# Fitting a nanobody to a helical site on a Pseudomonas DUF1652 protein

The site on this DUF1652 domain-containing protein from Pseudomonas is mostly helical, and it mixes leucines and isoleucines with serines, asparagines and charged side chains. A binder has to cover the greasy parts while offering partners to any polar groups it takes out of water.

Target sequence (possibly one domain of the protein): MFLSALELRNIIESSFLPKRCQCSLTPDLLMSVKVFADGQTDQVDLLATGIDAKSLTSSREINNLIAGLRTDMQQRAEMQPLHPDRQAL

Starting design, a 118-residue nanobody: QVQLVESGGGLVQAGGSLRLSCVVSGSLFELLAIGWYRQAPGKQRELVAAINLFGDTYYVDSVKGRFTISKDNAKKTVYLQMNSLKPEDTADYFCNLLKITELLNLVWGQGTQVTVSS

Predicted structure:
Amino acid sequence: MFLSALELRNIIESSFLPKRCQCSLTPDLLMSVKVFADGQTDQVDLLATGIDAKSLTSSREINNLIAGLRTDMQQRAEMQPLHPDRQAL
Amino acid sequence: QVQLVESGGGLVQAGGSLRLSCVVSGSLFELLAIGWYRQAPGKQRELVAAINLFGDTYYVDSVKGRFTISKDNAKKTVYLQMNSLKPEDTADYFCNLLKITELLNLVWGQGTQVTVSS
């Protein structure tokens, strides 16, 4: 009753603009969020899977999820150098 | 259920300014990405500007530098400040959720008319 699956997906995907984002939900309310790198590429800046969307019953919980995902994306970007190789990390 | 009401349109001379308001009902306001759209006579409705929950903004090229979208969470209101208006900006203006997911059905309000005379 709080949000439909389409409404939730729209909120999540719009929160990463201008980056392209795909949010999916299974019938069991397991959520995946994929945020793509800038430009016309399939390179991924963030992939989060196995998110339990059943607990997203308030604005606060959804905001906390999105903020956490953006922090994770920023931390992953900071940990990867401009031209990473197997030895640099 | 989200309801959005537009206001602030009017007649203005070219080079002038207007500020449109979009008042949003409901408890979800701070999560919503909101877009301003416009529809000129005989044309399809087009997105003009958008703002998400973090305040990140988007503008179509034709309005960059002239239009500014903003939000006031306390008033549950999204604004479109339109400066340096041109006759080409004449249209009905609508606010709604920013539609990213193609299956989401949007329900449109009456809009607010902006007419820019030269």

All structures and changes in binding here come from computation, with nothing measured. Numbering is sequential along each chain, with no antibody scheme. Every swap is in a binding loop (CDR) of the nanobody, and each step is built on and compared with the running best.

## Step 1: E30D+L104F

In CDR1, E30 grazes target S59; in CDR3, L104 rests on target N10. Predicted binding hardly changes. D30 has no steady contact, while F104 spreads over target L6, E7 and N10. Losses at binder L28 and I100 may offset the ring's wider reach.

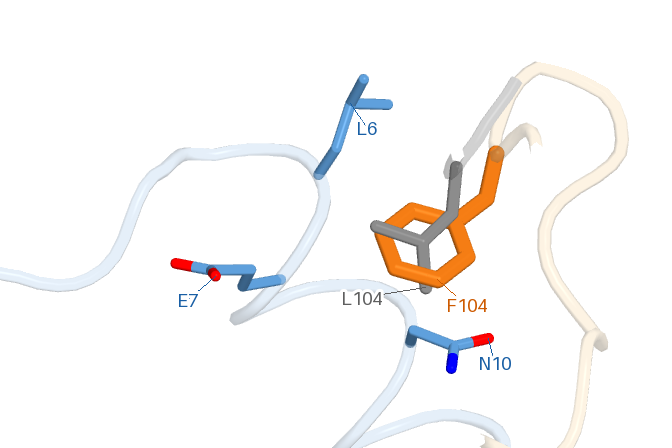
L104F beside target L6, E7 and N10, with the old side chain gray, the new one orange and target residues blue. Throughout, dashed lines are the polar contacts of just the one model drawn; a bond that most other predictions lack is treated as absent in the text.

## Step 2: N52S

N52 in CDR2 hydrogen-bonds to the backbone of target S14. The variant is an equally good predicted binder, or nearly so. The shorter serine only brushes S14, so that bond seems dispensable, or is offset by new contacts at binder T101 and L104.

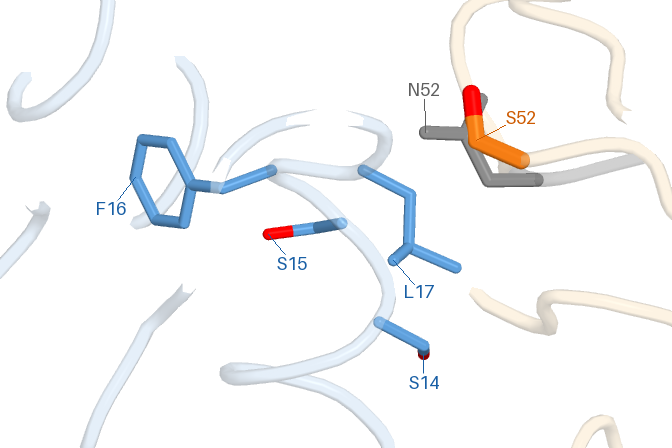
N52S near target S14, S15, F16 and L17.

## Step 3: A33S+L53T

A33 in CDR1 skims target S14, and L53 in CDR2 lies against target S15. This pair gives a poorer predicted binder. The model cannot place it reliably, so there are no contacts to explain the loss or assign it to either swap.

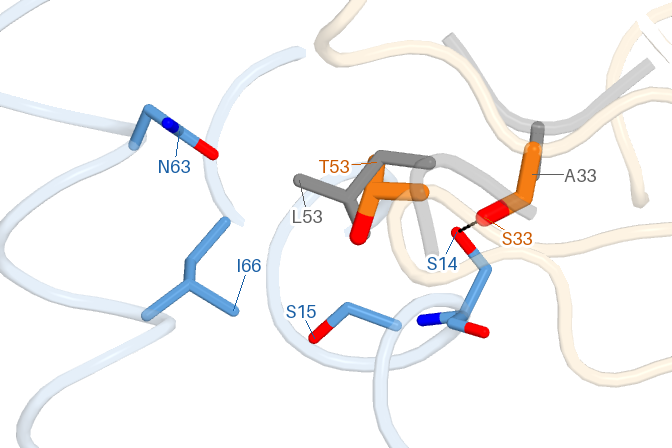
A33S and L53T with target S14, S15, N63 and I66.

## Step 4: I100A

I100 in CDR3 hydrogen-bonds through its backbone to target N10 and lays its side chain on E13, S14 and L17. The alanine version is a better predicted binder and becomes the running best. A100 keeps all but the L17 contact, and neighboring T101 gains packing on target R9 and N10 and a bond to the N10 backbone. Removing a branched side chain may let the loop settle against the helix.

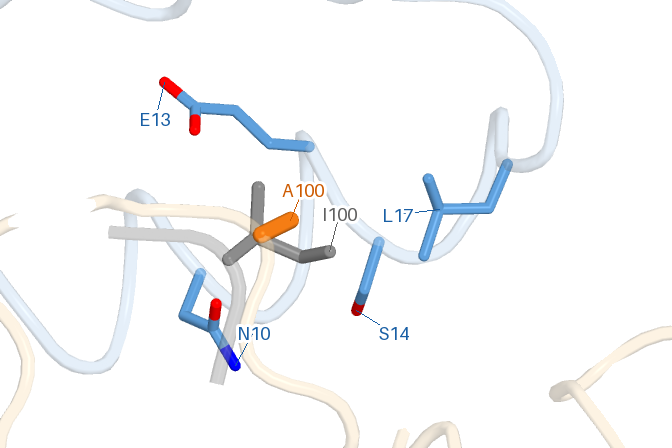
I100A beside target N10, E13, S14 and L17.

## Step 5: K99Q+A100L

K99 in CDR3 has only a glancing contact with target N10, while A100 bonds to N10 and touches E13 and S14. The result is neither a better nor a poorer predicted binder. Neither new residue holds a steady contact, but binder A33 now bonds to N10, which may compensate.

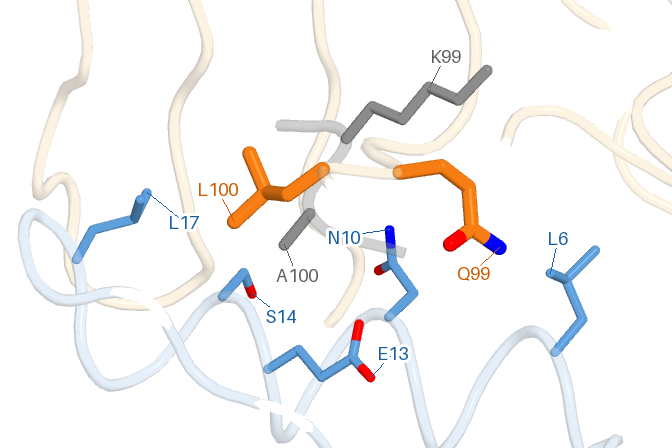
K99Q and A100L with target L6, N10, E13, S14 and L17.

## Step 6: F54L+L104V

F54 in CDR2 sits on target I66 and R70, and L104 on target N10. Together the swaps make a far poorer predicted binder, with no dependable pose. Both shrink a hydrophobic side chain, so lost packing is plausible, but their shares cannot be separated.

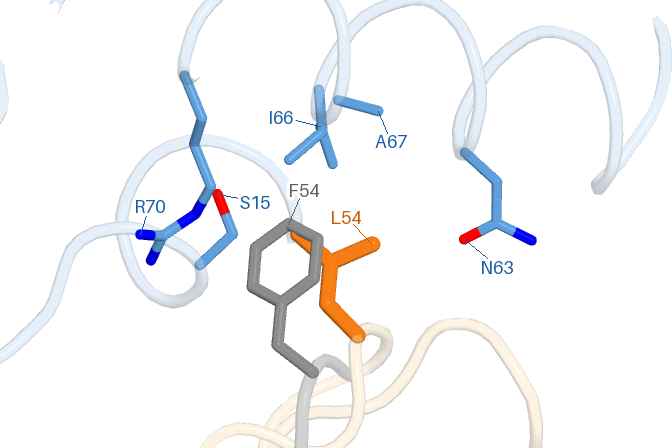
F54L near target S15, N63, I66, A67 and R70.

## Step 7: L31W+F54Y

L31 in CDR1 nestles against target S59, I62 and N63, and F54 covers target I66 and R70. The outcome is a much poorer predicted binder. Its placement is uncertain, so crowding by the tryptophan or burial of the tyrosine hydroxyl is only a guess.

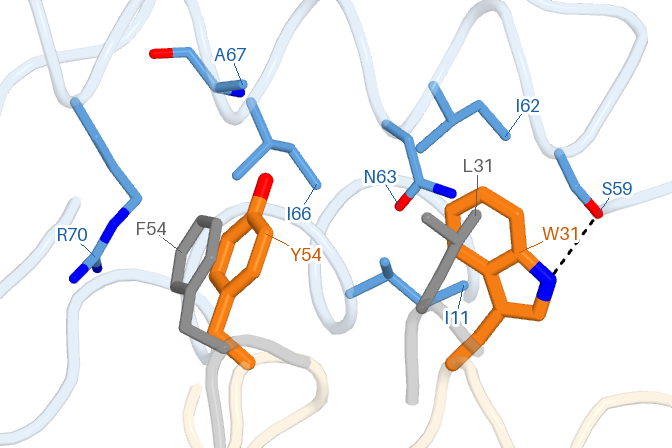
L31W and F54Y among target I11, S59, I62, N63, I66, A67 and R70.

## Step 8: D56N

D56 in CDR2 forms a salt bridge with target R70. Predicted binding stays about level. Neutral N56 loses the bridge and merely grazes target A88 and L89. The ion pair seems to add little, perhaps because water competes for both charges.

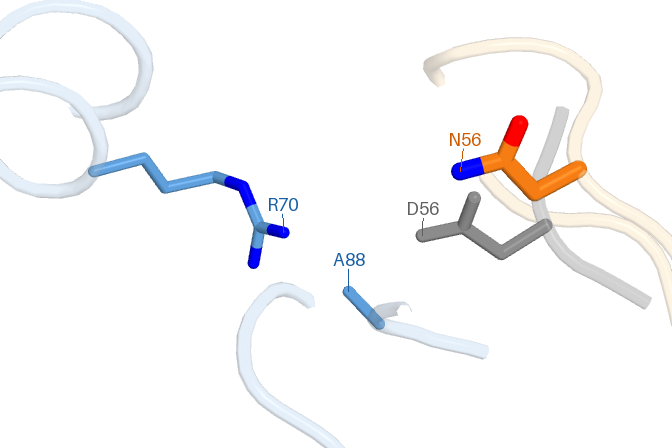
D56N with target R70 and A88.

## Step 9: L28I+L103G

L28 in CDR1 touches target L3 and S59, and L103 in CDR3 leans on target L6. A far better predicted binder results, and both swaps join the running best. I28 keeps L3, while G103 all but leaves L6. Binder L31 regains target I11, and T101 adds hydrogen bonds to target N10 and the R9 backbone. Glycine's flexibility may help CDR3 seat itself, though neither swap is tested alone.

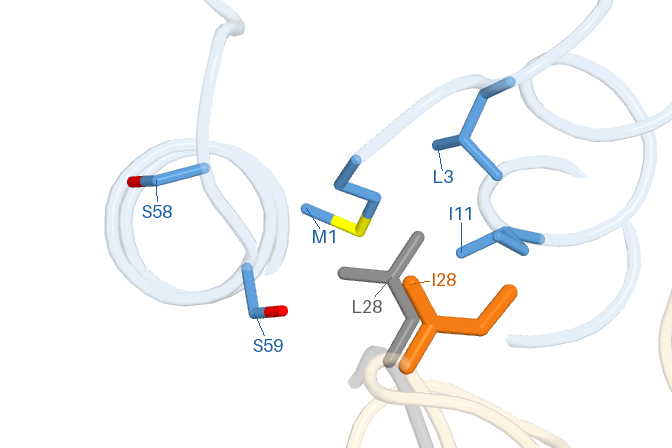
L28I near target M1, L3, I11, S58 and S59.

## Step 10: L53I+L98N

L53 contacts target S15 and I66; L98 in CDR3 covers target L17 and bonds through its backbone to N10. This design is a far poorer predicted binder. I53 keeps the same partners, whereas N98 stays on L17 but loses the N10 bond. That loss and a polar amide against a leucine are likely costs, though I53 may contribute.

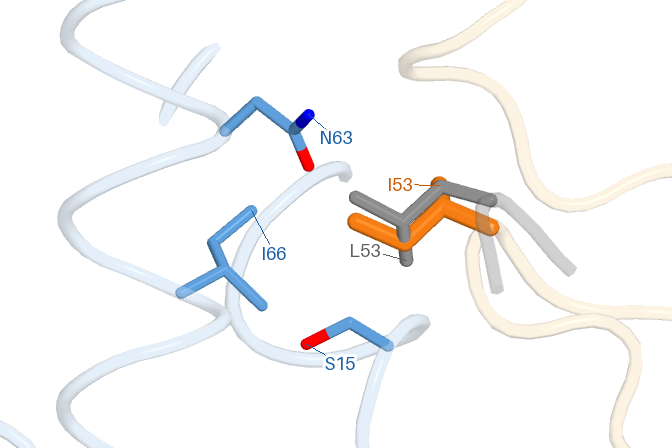
L53I beside target S15, N63 and I66.

## Step 11: L32Y+F54L

L32 in CDR1 rests on target I11, and F54 spans target I66, A67 and R70. The swaps yield a poorer predicted binder. Y32 finds no steady partner and L54 retains only R70. Thinner hydrophobic cover at both places probably explains the decline.

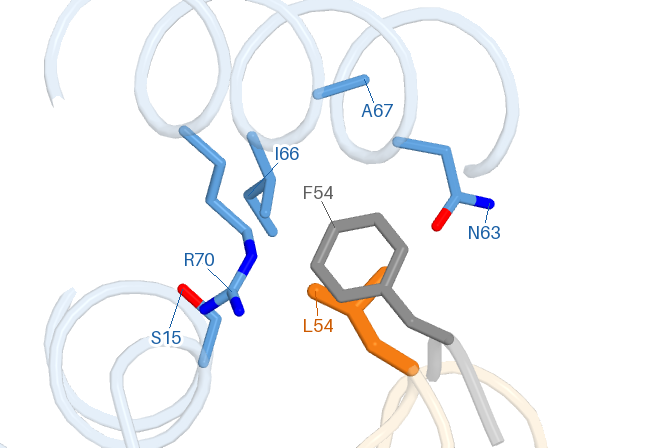
F54L against target S15, N63, I66, A67 and R70.

## Step 12: L98I+A100Y

L98 lies on target L17 and A100 on target E13 and S14, each with a backbone bond to N10. The variant is a much poorer predicted binder. Those bonds survive, I98 still touches L17, and Y100 trades S14 for L17. The contacts do not explain so large a drop; strain from the ring or the altered branching is possible.

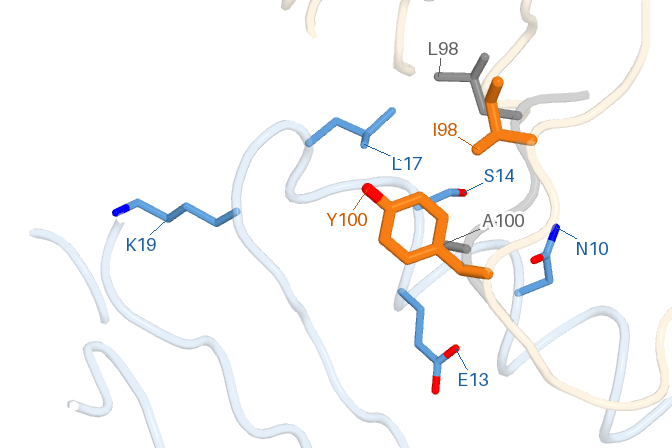
L98I and A100Y with target N10, E13, S14, L17 and K19.

## Step 13: S27Q+F54E

S27 in CDR1 is just within reach of target S59, and F54 covers target I66, A67 and R70. A poorer predicted binder emerges. Q27 remains as marginal as the serine, while E54 forms a salt bridge with R70 but abandons I66 and A67. The ion pair apparently cannot replace the ring's nonpolar packing.

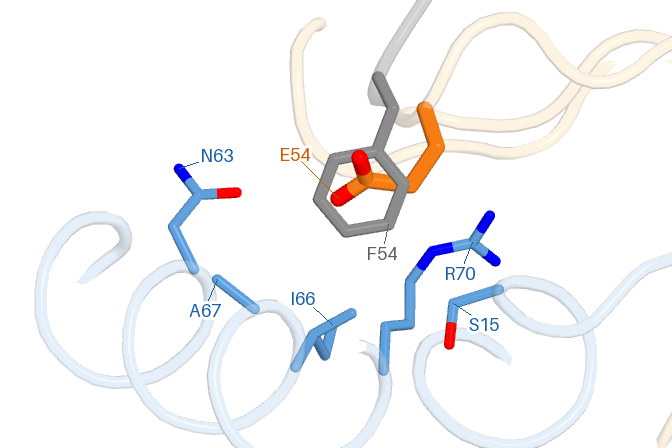
F54E near target S15, N63, I66, A67 and R70.

## Step 14: T101Y+L104I

T101 hydrogen-bonds to target R9, N10 and E13, and L104 rests on N10. The pair makes a far poorer predicted binder. Y101 lies on R9 and E13 with none of those bonds, I104 moves to target L6, and the CDR2 packing thins. Losing the network of the compact threonine is the likeliest cause.

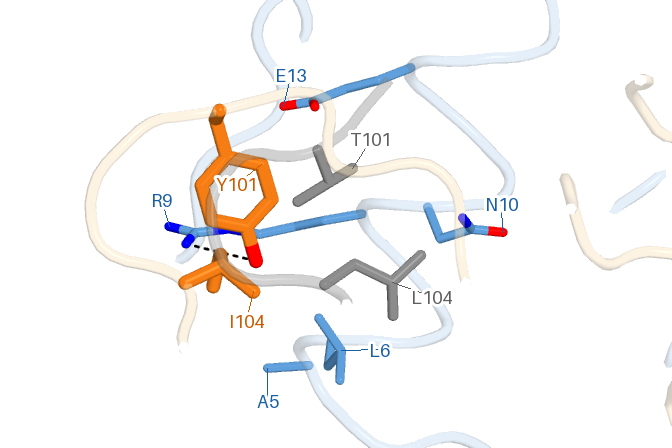
T101Y and L104I beside target A5, L6, R9, N10 and E13.

## Step 15: L53G+A100N

L53 sits against target S15 and I66, while A100 bonds to target N10 and touches E13 and S14. This is a better predicted binder and the new running best. G53 has no steady contact, but binder N52 now bonds to the S14 backbone and meets target S15 and L17. N100 keeps the N10 bond and adds one to S14. The amide may suit this polar patch, and glycine may let CDR2 come closer; either could account for the gain.

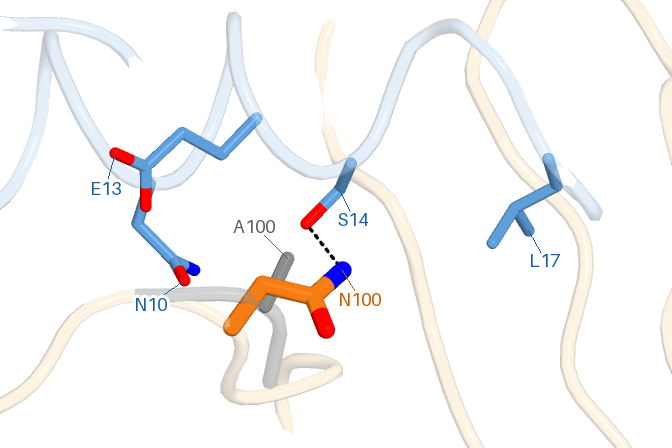
A100N with target N10, E13, S14 and L17.

## Step 16: L31R+L104K

L31 fits among target I11, S59, I62 and N63, and L104 touches target N10. With these swaps the design is a far poorer predicted binder. The pose shifts: R31 keeps I11 and hydrogen-bonds to N63 but leaves S59 and I62, and K104 has no steady contact. Charges seem ill suited to at least one of these leucine positions.

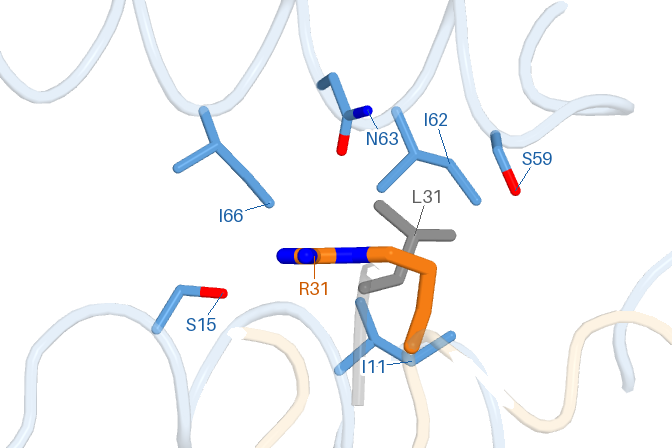
L31R among target I11, S15, S59, I62, N63 and I66.

## Step 17: N100L+T101S

N100 hydrogen-bonds to target N10 and S14, and T101 bonds to N10 and E13 while packing on R9 and N10. The result is a poorer predicted binder. L100 loses the S14 bond, and S101 retains only its backbone bond to N10. Serine still has a hydroxyl, so threonine's methyl may help orient that group, although L100 could share the blame.

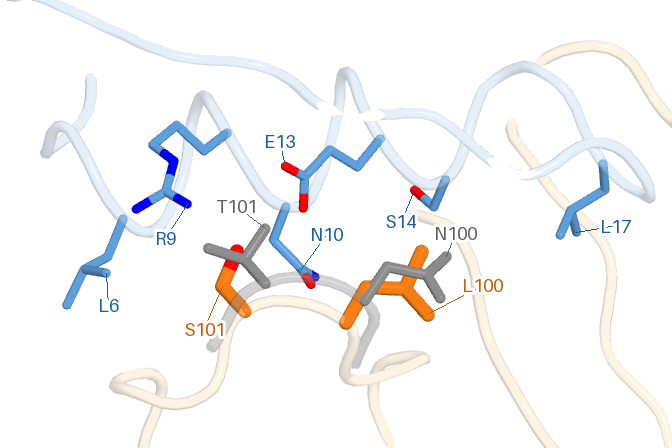
N100L and T101S near target L6, R9, N10, E13, S14 and L17.

## The resulting design

The overall best comes from step 15 and differs from the start by L28I+L53G+I100N+L103G. It is a far better predicted binder than the starting design, with a confidently modelled interface.

Final sequence: QVQLVESGGGLVQAGGSLRLSCVVSGSIFELLAIGWYRQAPGKQRELVAAINGFGDTYYVDSVKGRFTISKDNAKKTVYLQMNSLKPEDTADYFCNLLKNTEGLNLVWGQGTQVTVSS

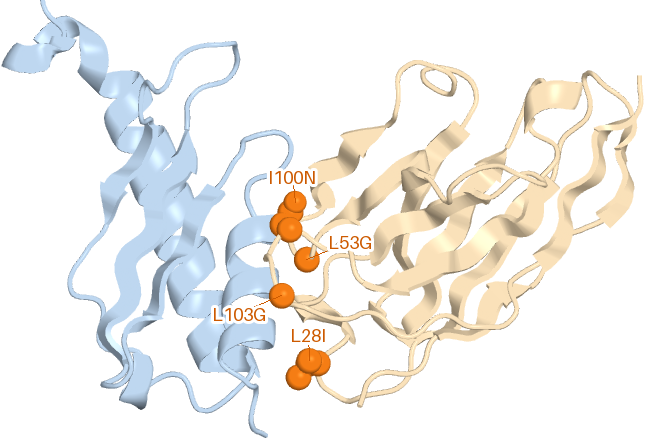
The final complex, with the target pale blue, the binder pale orange and the side chains that differ from the start as orange spheres.

## What this target wants

The predictions favor a CDR3 that sits close to the target helix bearing R9, N10, E13 and S14. Target N10 is the hub, bonding to the backbones of binder positions 98, 100 and 101. The preferred side chains are leucine at 98 to cover target L17, a small or compact polar residue at 100 (alanine or asparagine), and threonine at 101 for its hydrogen bonds.

Around that polar core, the models favor hydrophobic cover: binder L31 and L32 over target I11, with L31 also reaching I62, and F54 across target I66, A67 and R70. Every design that replaces F54 is a poorer predicted binder, though always with a second swap present. Glycine at binder positions 53 and 103 accompanies predicted gains, so some hydrophobic contacts appear expendable, as does the salt bridge from binder D56.

The predictions argue against large aromatics at binder positions 31, 32, 100 and 101, and against charged or polar replacements at 31, 54 and 98. These warnings all rest on paired swaps, so they are firmer as a pattern than at any one position.